Side-chain recognition in a minibinder for nicotinamide N-methyltransferase

The target, nicotinamide N-methyltransferase from Agaricomycetes: MDSDDVLGDVSRLYNDTIDLDADNEIQYGPLVLTVAPKEGKANTLLADHLFSPSLLLAERIERGLVPLAGKTVVELGAGCALPSLLASTLAEHPSLVVITDYPDDTILRNLTQNVARNARSAADGCTAQCVGYEWGTDPSPLLSLLPASDHAGFDAVILSDLLHFDASHDALLASLTALLSRVPSARAYVAAGRYTAPTHCARFVHIAAEAGLVLEEGTEAGEEGSTWRGAMEVRGGGLDRVQLAVRKGMCRWWVGRWAASGDV

The starting binder, a helical protein of 74 residues: MISEKELEKQKKLILEVFELMDSQFGDKVKQSKRFKKIYKNLAFDFEKIVSNKFTDKDYKRLKKIKKILEKKLQ

The two are predicted to dock like this:
Amino acid sequence: MDSDDVLGDVSRLYNDTIDLDADNEIQYGPLVLTVAPKEGKANTLLADHLFSPSLLLAERIERGLVPLAGKTVVELGAGCALPSLLASTLAEHPSLVVITDYPDDTILRNLTQNVARNARSAADGCTAQCVGYEWGTDPSPLLSLLPASDHAGFDAVILSDLLHFDASHDALLASLTALLSRVPSARAYVAAGRYTAPTHCARFVHIAAEAGLVLEEGTEAGEEGSTWRGAMEVRGGGLDRVQLAVRKGMCRWWVGRWAASGDV
Amino acid sequence: MISEKELEKQKKLILEVFELMDSQFGDKVKQSKRFKKIYKNLAFDFEKIVSNKFTDKDYKRLKKIKKILEKKLQ
Repeated sequence: MDSDDVLGDVSRLYNDTIDLDADNEIQYGPLVLTVAPKEGKANTLLADHLFSPSLLLAERIERGLVPLAGKTVVELGAGCALPSLLASTLAEHPSLVVITDYPDDTILRNLTQNVARNARSAADGCTAQCVGYEWGTDPSPLLSLLPASDHAGFDAVILSDLLHFDASHDALLASLTALLSRVPSARAYVAAGRYTAPTHCARFVHIAAEAGLVLEEGTEAGEEGSTWRGAMEVRGGGLDRVQLAVRKGMCRWWVGRWAASGDV
Repeated sequence: MISEKELEKQKKLILEVFELMDSQFGDKVKQSKRFKKIYKNLAFDFEKIVSNKFTDKDYKRLKKIKKILEKKLQ
């Protein structure tokens, strides 16, 4: 039995799933986010589920723990783009958010709709753009979106829920290192769900370090780590404060920076 | 409300399925659209388990998935 037959059999088991909780809108503060267009299949709805790493990052951004004021930001594999779109609504907003996912028509259509739907909530000084981008390919189209004086890279790169396939790590890292500005203040913000194997997370941290990018795992001690601390209202998708705390607690996150130069 | 023992049984099952998905396929297959979609569904099942929303129907599906993946080992 070859791989296509096995995956076909597994995929068919998900095709009969019908989720009557078919509200495909999620409100996060001023944002209204949708999953990809519902084609009458629960798998499509589930495939666009707002996964916990994006919620963790959104809470951190909302709380001011991810400093993005005036910065240029690119999000890889954005899904519905909650972290980047939320950042664009803040008083301490970025100057530019470039929101990317795989260049598939269905994926990009939903992403483009989320960006357009929330444009009125974005701060006047924040430009938001949606671009198809495949990891490991030429980053020049993304870099060209930066101000002409700043073609060296983005101030921040967001990686939400992207570490689960170790076969993709080399391409993802190549994109991360090519897009992240080579200055000490540049940051990568990475999050993963605990469904991602610890060995896959460790591998990505390791190969990033070999490329000079130090990923330090974050922690929140005590009550802050076990409760939802966001002030914005979140509705839809079965998300109340108890569920948000559960979703936050099942994540790991890292902050990345370039290692100090040879002066050490 | 499910017991702690039942919760741990569900967690064990889904982690075994993730391990089979990781170990039974090569890198090219793991990058395919179909593999990624299945993985996203499994990740959502994991979130349902930890959120106490994993139904008997979900559990039976997950057991069937495990059996299908184990046949590939044969």

The site on the target included a helical stretch from Ser3 to Tyr14, loops bearing Phe51, His164, Phe165 and Tyr195, and a helix presenting Arg247 and Met250. The binder's third helix lay across it, flanked by the other three. All complexes were modelled and all binding outcomes predicted from them, with nothing measured. Each mutant was made from the best design so far, the incumbent, and compared with it. Mutated residues belong to the binder, and the partners they touch to the target.

1. Lys40→Phe/Glu47→Asp. Lys40 grazed Ala47 and Phe51, while Glu47 lay against Phe51 and Met250, hydrogen-bonded to Ser52 and formed a salt bridge with Arg247. Predicted binding was essentially unchanged, and the starting design stayed. Phe40 reached Leu46 and Phe165. Asp47 kept its links to Ser52 and Arg247, suggesting that a shorter carboxylate could serve.

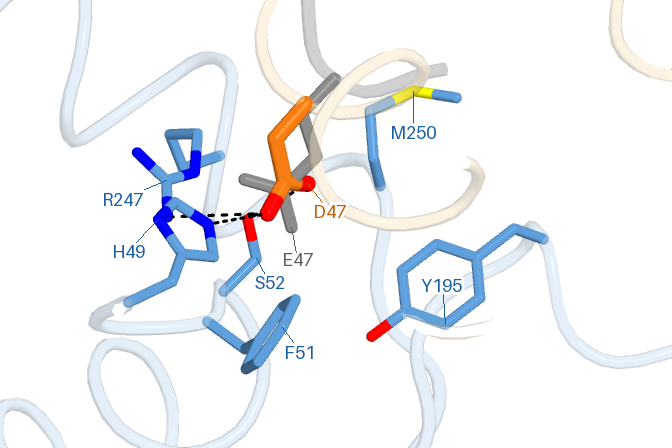
Glu47→Asp near target His49, Ser52 and Arg247, with the old side chain gray, the new one orange and target residues blue. Only one of the repeated predictions is pictured each time, with dashes for its possible hydrogen bonds; the description keeps to bonds found in a majority of the models.

2. Lys33→Ala/Arg61→Ile. Lys33 had no persistent partner; Arg61 rested on Leu13 and Tyr14 and hydrogen-bonded to Thr17. Predicted affinity hardly moved, and neither mutation was kept. Ala33 met Ile107 and Ile61 touched only Thr17, so the arginine's contacts were perhaps dispensable or compensated.

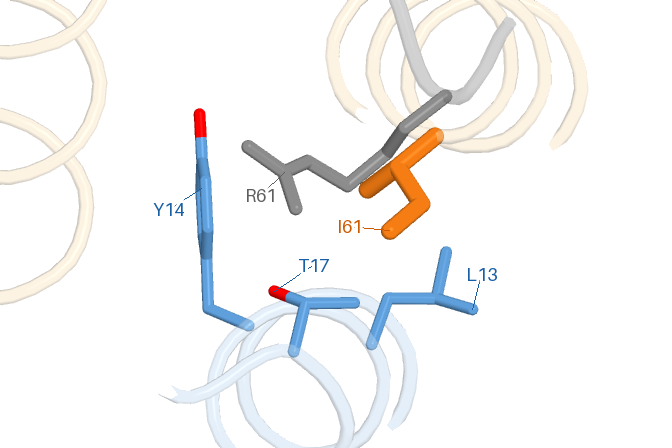
Arg61→Ile beside target Leu13, Tyr14 and Thr17.

3. Leu42→Asp. This third-helix leucine only brushed Tyr14. The mutation was computed to be unfavorable. Asp42 hydrogen-bonded to Tyr14, but binder Phe18 lost Tyr195. Leucine may have supported the binder's own packing, for which a charged group would be poorly suited.

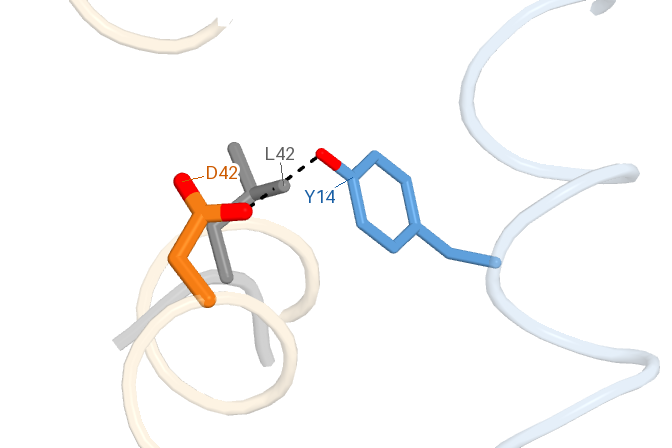
Leu42→Asp beside target Tyr14.

4. Phe35→Ser/Phe46→Ile. Phe35 lay against Leu7 and Phe165, and Phe46 against Tyr195 and Met250. The modelled interface deteriorated severely, and no reliable binding arrangement emerged. Removing aromatic rings from both ends of the third helix probably cost too much nonpolar contact, though the blame could not be divided.

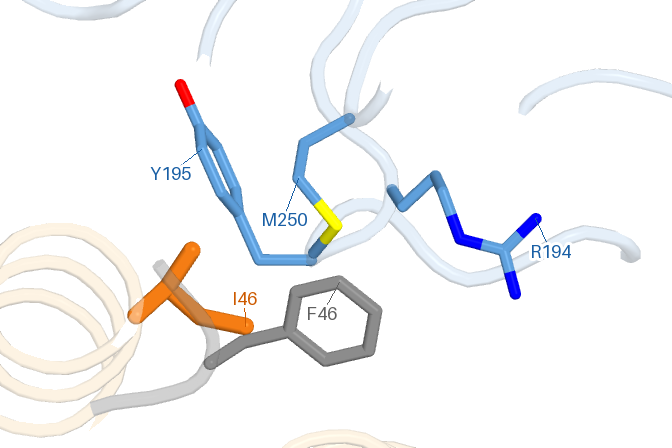
Phe46→Ile with target Arg194, Tyr195 and Met250.

5. Phe44→Leu/Arg61→His. Phe44 contacted Leu46, His49 and Phe51, and Arg61 spanned Leu13, Tyr14 and Thr17. Predicted affinity fell. Leu44 no longer reached Leu46, and His61 exchanged the Thr17 hydrogen bond for one to the Leu13 backbone. Either loss might have contributed.

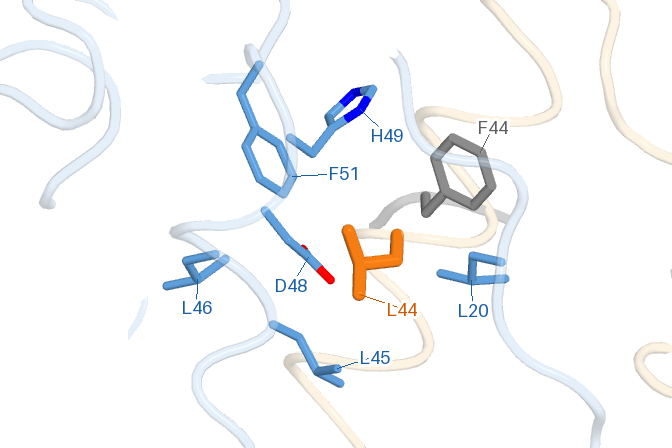
Phe44→Leu near target Leu46, His49 and Phe51.

6. Phe18→Tyr. The ring of this first-helix residue rested on Tyr195. Predicted binding was sharply reduced. Tyr18 kept that contact, added His164 and hydrogen-bonded to the Tyr195 backbone, so the contacts offered little explanation. Possibly the position accommodated a polar group poorly.

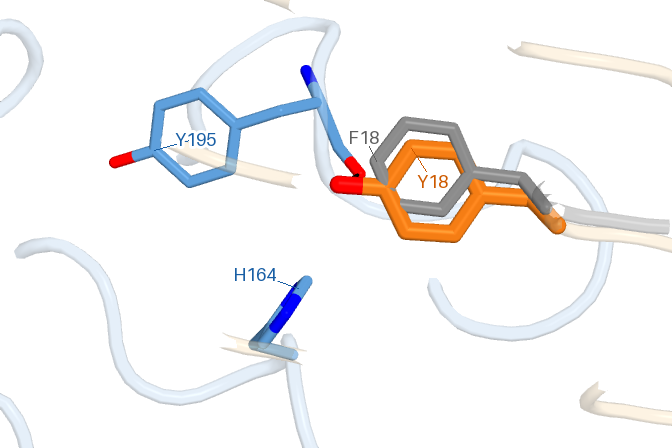
Phe18→Tyr beside target His164 and Tyr195.

7. Leu42→Val/Lys72→Leu. Leu42 skimmed Tyr14, and Lys72, near the binder's C-terminus, touched Val6. The pair was expected to reduce affinity. Both replacements met the same partners, but binder Phe25 lost Val6. Valine's weaker preference for helices was one possible cause.

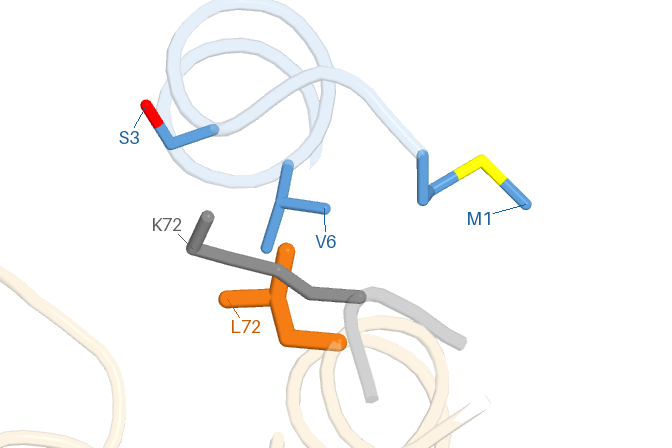
Lys72→Leu near target Met1, Ser3 and Val6.

8. Asn52→Gly. Asn52, in the loop after the third helix, had no lasting contact with the target. Predicted binding improved, and this mutant became the incumbent. Gly52 also lacked a partner, but the backbone of neighboring binder Ser51 now hydrogen-bonded to Gln243. Glycine's conformational freedom probably let the helix end settle more favorably.

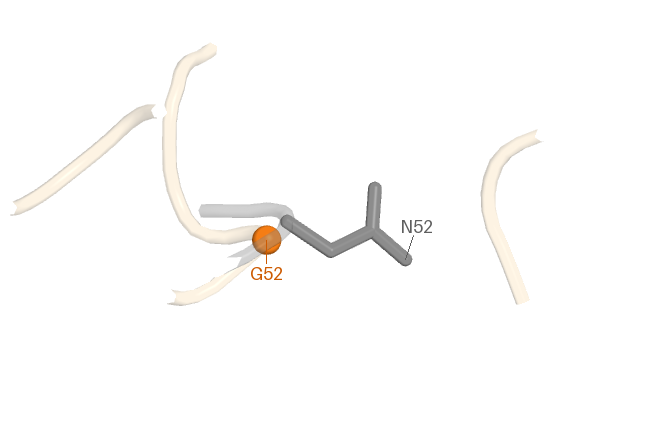
Asn52→Gly, with no target residue near enough to be drawn.

9. Lys36→Met/Phe46→Tyr. Lys36 lay against Phe165, and Phe46 against Tyr195 and Met250. Predicted affinity rose, and both mutations were carried forward. Met36 offered Phe165 an uncharged partner, while Tyr46 kept the ring's contacts and added Arg194. Either could have supplied the gain.

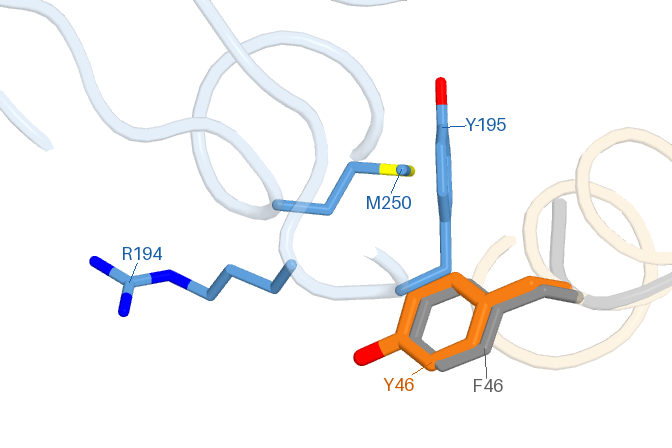
Phe46→Tyr among target Arg194, Tyr195 and Met250.

10. Asp22→Val/Arg34→Glu. Asp22 hydrogen-bonded to His200 but sat near the like-charged Asp166; Arg34 touched Leu7 and Gly8 and bonded to the Asp4 backbone. The modelled interface deteriorated. Val22 met His164 and His200, Glu34 touched only Ser11, and binder Lys30 lost its salt bridge to Asp166. The lost polar links apparently outweighed any relief of repulsion.

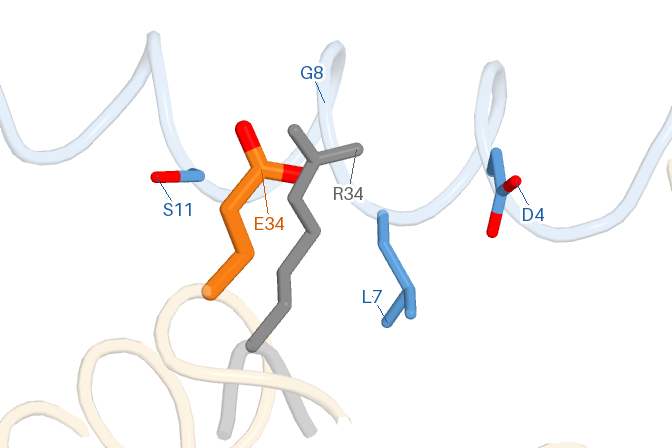
Arg34→Glu near target Asp4, Leu7, Gly8 and Ser11.

11. Tyr39→Lys/Phe44→Ile. In the incumbent, Tyr39 contacted His164 and Phe165, and Phe44 only His49. The combination was expected to enhance affinity, and it became the new incumbent. Lys39 retained both partners and hydrogen-bonded to the His164 backbone, while Ile44 fitted against Leu45, His49 and Phe51. Either the added bond or the broader nonpolar fit may have helped.

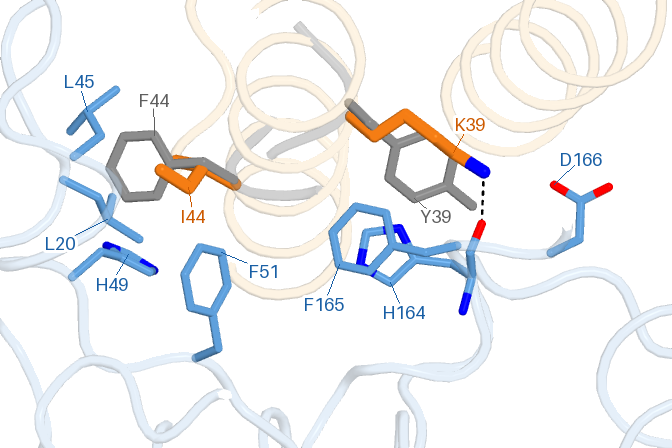
Tyr39→Lys/Phe44→Ile with target Leu45, His49, Phe51, His164 and Phe165.

12. Asn41→Ser/Leu42→Arg. Asn41 touched Tyr14, which Leu42 only grazed. Predicted binding was reduced. Both new side chains met Tyr14, but binder Asp22 lost His200. A bulky charge at position 42 may have disturbed the arrangement of the helices.

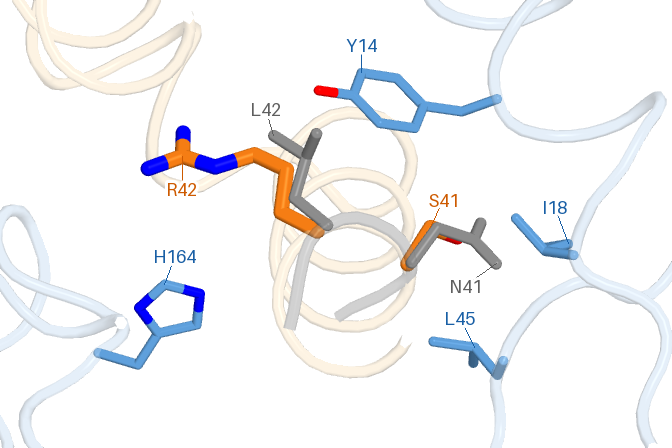
Asn41→Ser/Leu42→Arg near target Tyr14, Ile18 and Leu45.

13. Asp22→Glu/Ile44→Lys. Asp22 bonded to His200, and Ile44 sat against Leu45, His49 and Phe51. Predicted affinity declined, and the binder shifted on the target. Glu22 kept His200 and gained contacts including the Ala197 backbone, whereas Lys44 left its patch for a salt bridge with Asp21. That lost packing plausibly cost more than the new bonds returned.

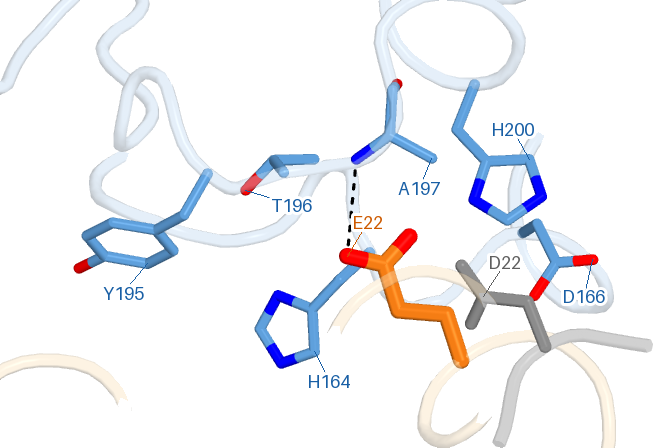
Asp22→Glu near target His164, Thr196, Ala197 and His200.

14. Phe35→Met. Phe35 now rested on Leu7 alone. This substitution was computed to be unfavorable. Met35 still touched Leu7, but binder Asp27, Val29 and Lys30 lost contacts. The rigid ring may have helped position the adjacent second helix.

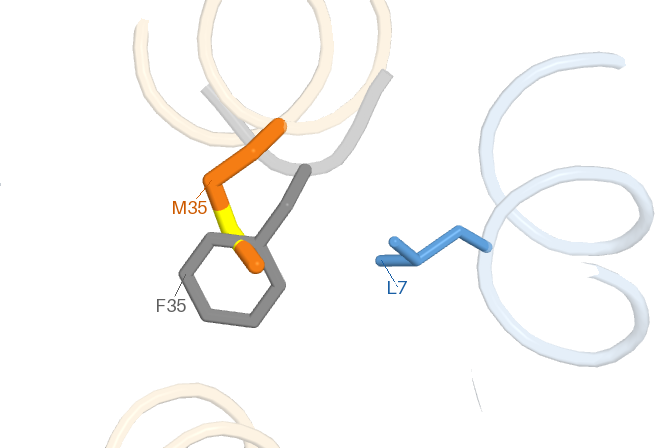
Phe35→Met beside target Leu7.

15. Glu47→Leu. Glu47 hydrogen-bonded to His49 and Ser52 and paired with Arg247, while also touching Phe51 and Met250. Predicted affinity fell steeply. Leu47 preserved the packing and added Leu20, but made none of the polar bonds. Given the earlier tolerance of aspartate, the carboxylate seemed to be what mattered.

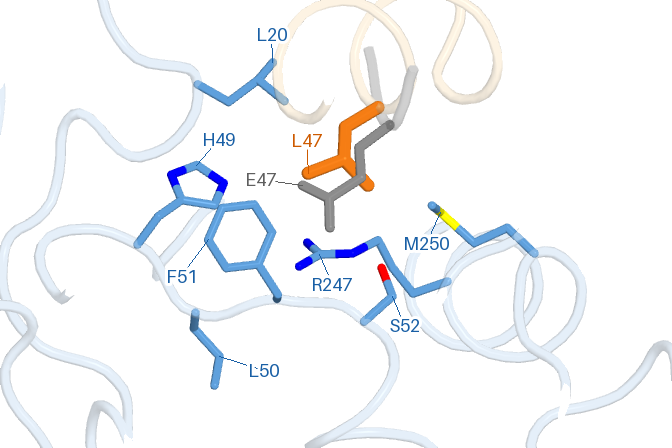
Glu47→Leu among target His49, Phe51, Ser52, Arg247 and Met250.

16. Ser32→Arg/Leu42→Phe. Ser32, in a loop, made only glancing contact with Leu7, as Leu42 did with Tyr14. The modelled interface deteriorated markedly. Arg32 reached Phe165 and bonded to Ser168, and Phe42 met Val10 and Tyr14, yet binder Asp27 and Val29 lost their partners. The added bulk may have displaced the second helix.

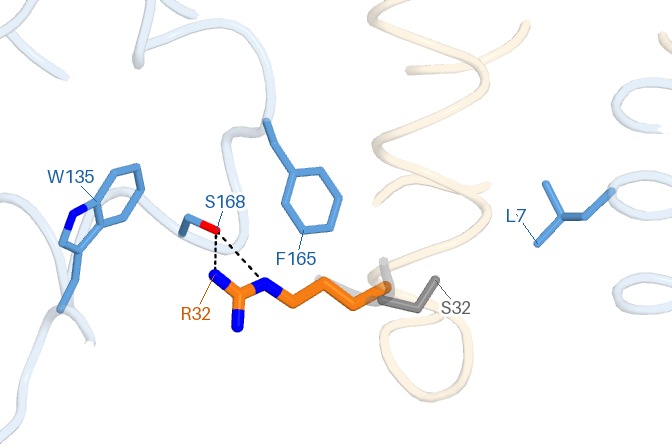
Ser32→Arg near target Leu7, Trp135, Phe165 and Ser168.

17. Lys33→Arg. By this stage Lys33 touched Tyr102 and formed a salt bridge with Asp104. Predicted binding stayed about level, and lysine was retained. Arg33 engaged the same partners, so the two cations appeared interchangeable.

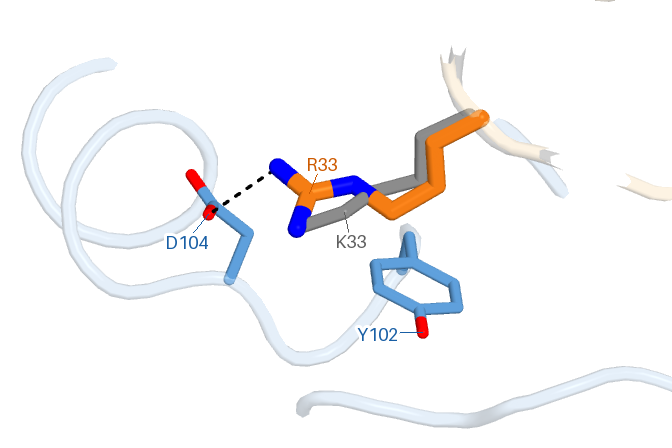
Lys33→Arg beside target Tyr102 and Asp104.

18. Phe18→Arg/Ala43→Glu. Both original residues touched Tyr195, and Ala43 also met Phe51. The mutant was expected to reduce affinity greatly. Arg18 bonded to the Tyr195 backbone and Glu43 to His164, but Glu43 also approached the like-charged Asp161. Repulsion and the burial of charge among aromatic rings were likely penalties.

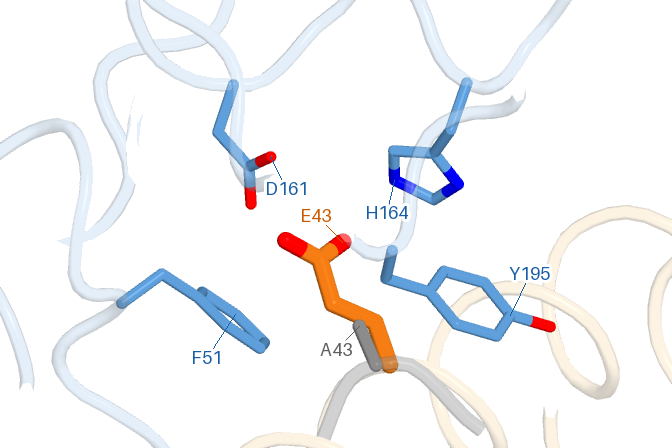
Ala43→Glu among target Phe51, Asp161, His164 and Tyr195.

The best design was mutant 11, carrying Lys36→Met/Tyr39→Lys/Phe44→Ile/Phe46→Tyr/Asn52→Gly. Its interface was modelled with confidence, and its predicted binding was greatly improved over the start.

Its sequence: MISEKELEKQKKLILEVFELMDSQFGDKVKQSKRFMKIKKNLAIDYEKIVSGKFTDKDYKRLKKIKKILEKKLQ

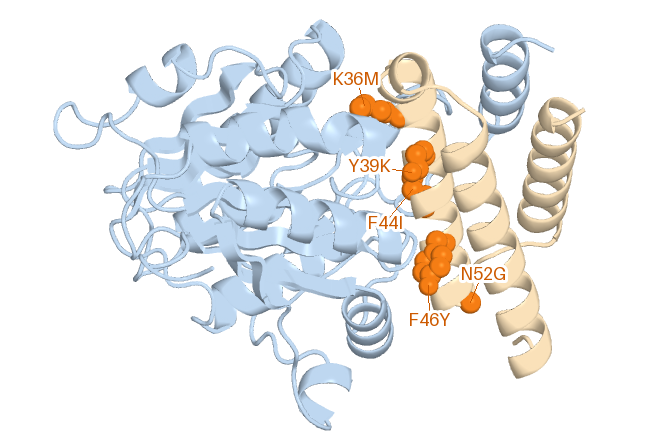
The final complex, with the target pale blue, the binder pale orange and side chains differing from the start as orange spheres.

The predictions favored an interface centered on the binder's third helix. Single mutations most clearly supported a carboxylate at position 47, facing target His49, Ser52 and Arg247, and phenylalanine at 18 and 35, against target Tyr195 and Leu7. They also favored leucine at 42 and glycine at loop position 52. Paired mutations, less decisively, supported methionine at 36 against target Phe165, lysine at 39 by His164, isoleucine at 44 on the Leu45, His49 and Phe51 patch, and tyrosine at 46 against Arg194, Tyr195 and Met250. Binder positions 33 and 40 appeared more permissive.

The models argued against removing the charge at 47, adding polar groups at 18 or replacing Leu42. More tentatively, they disfavored charge at 43 or 44, bulk at 32 and a reversed charge at 34. New hydrogen bonds often accompanied weaker predicted binding, so the computed preference was for polar contacts that left the surrounding packing intact.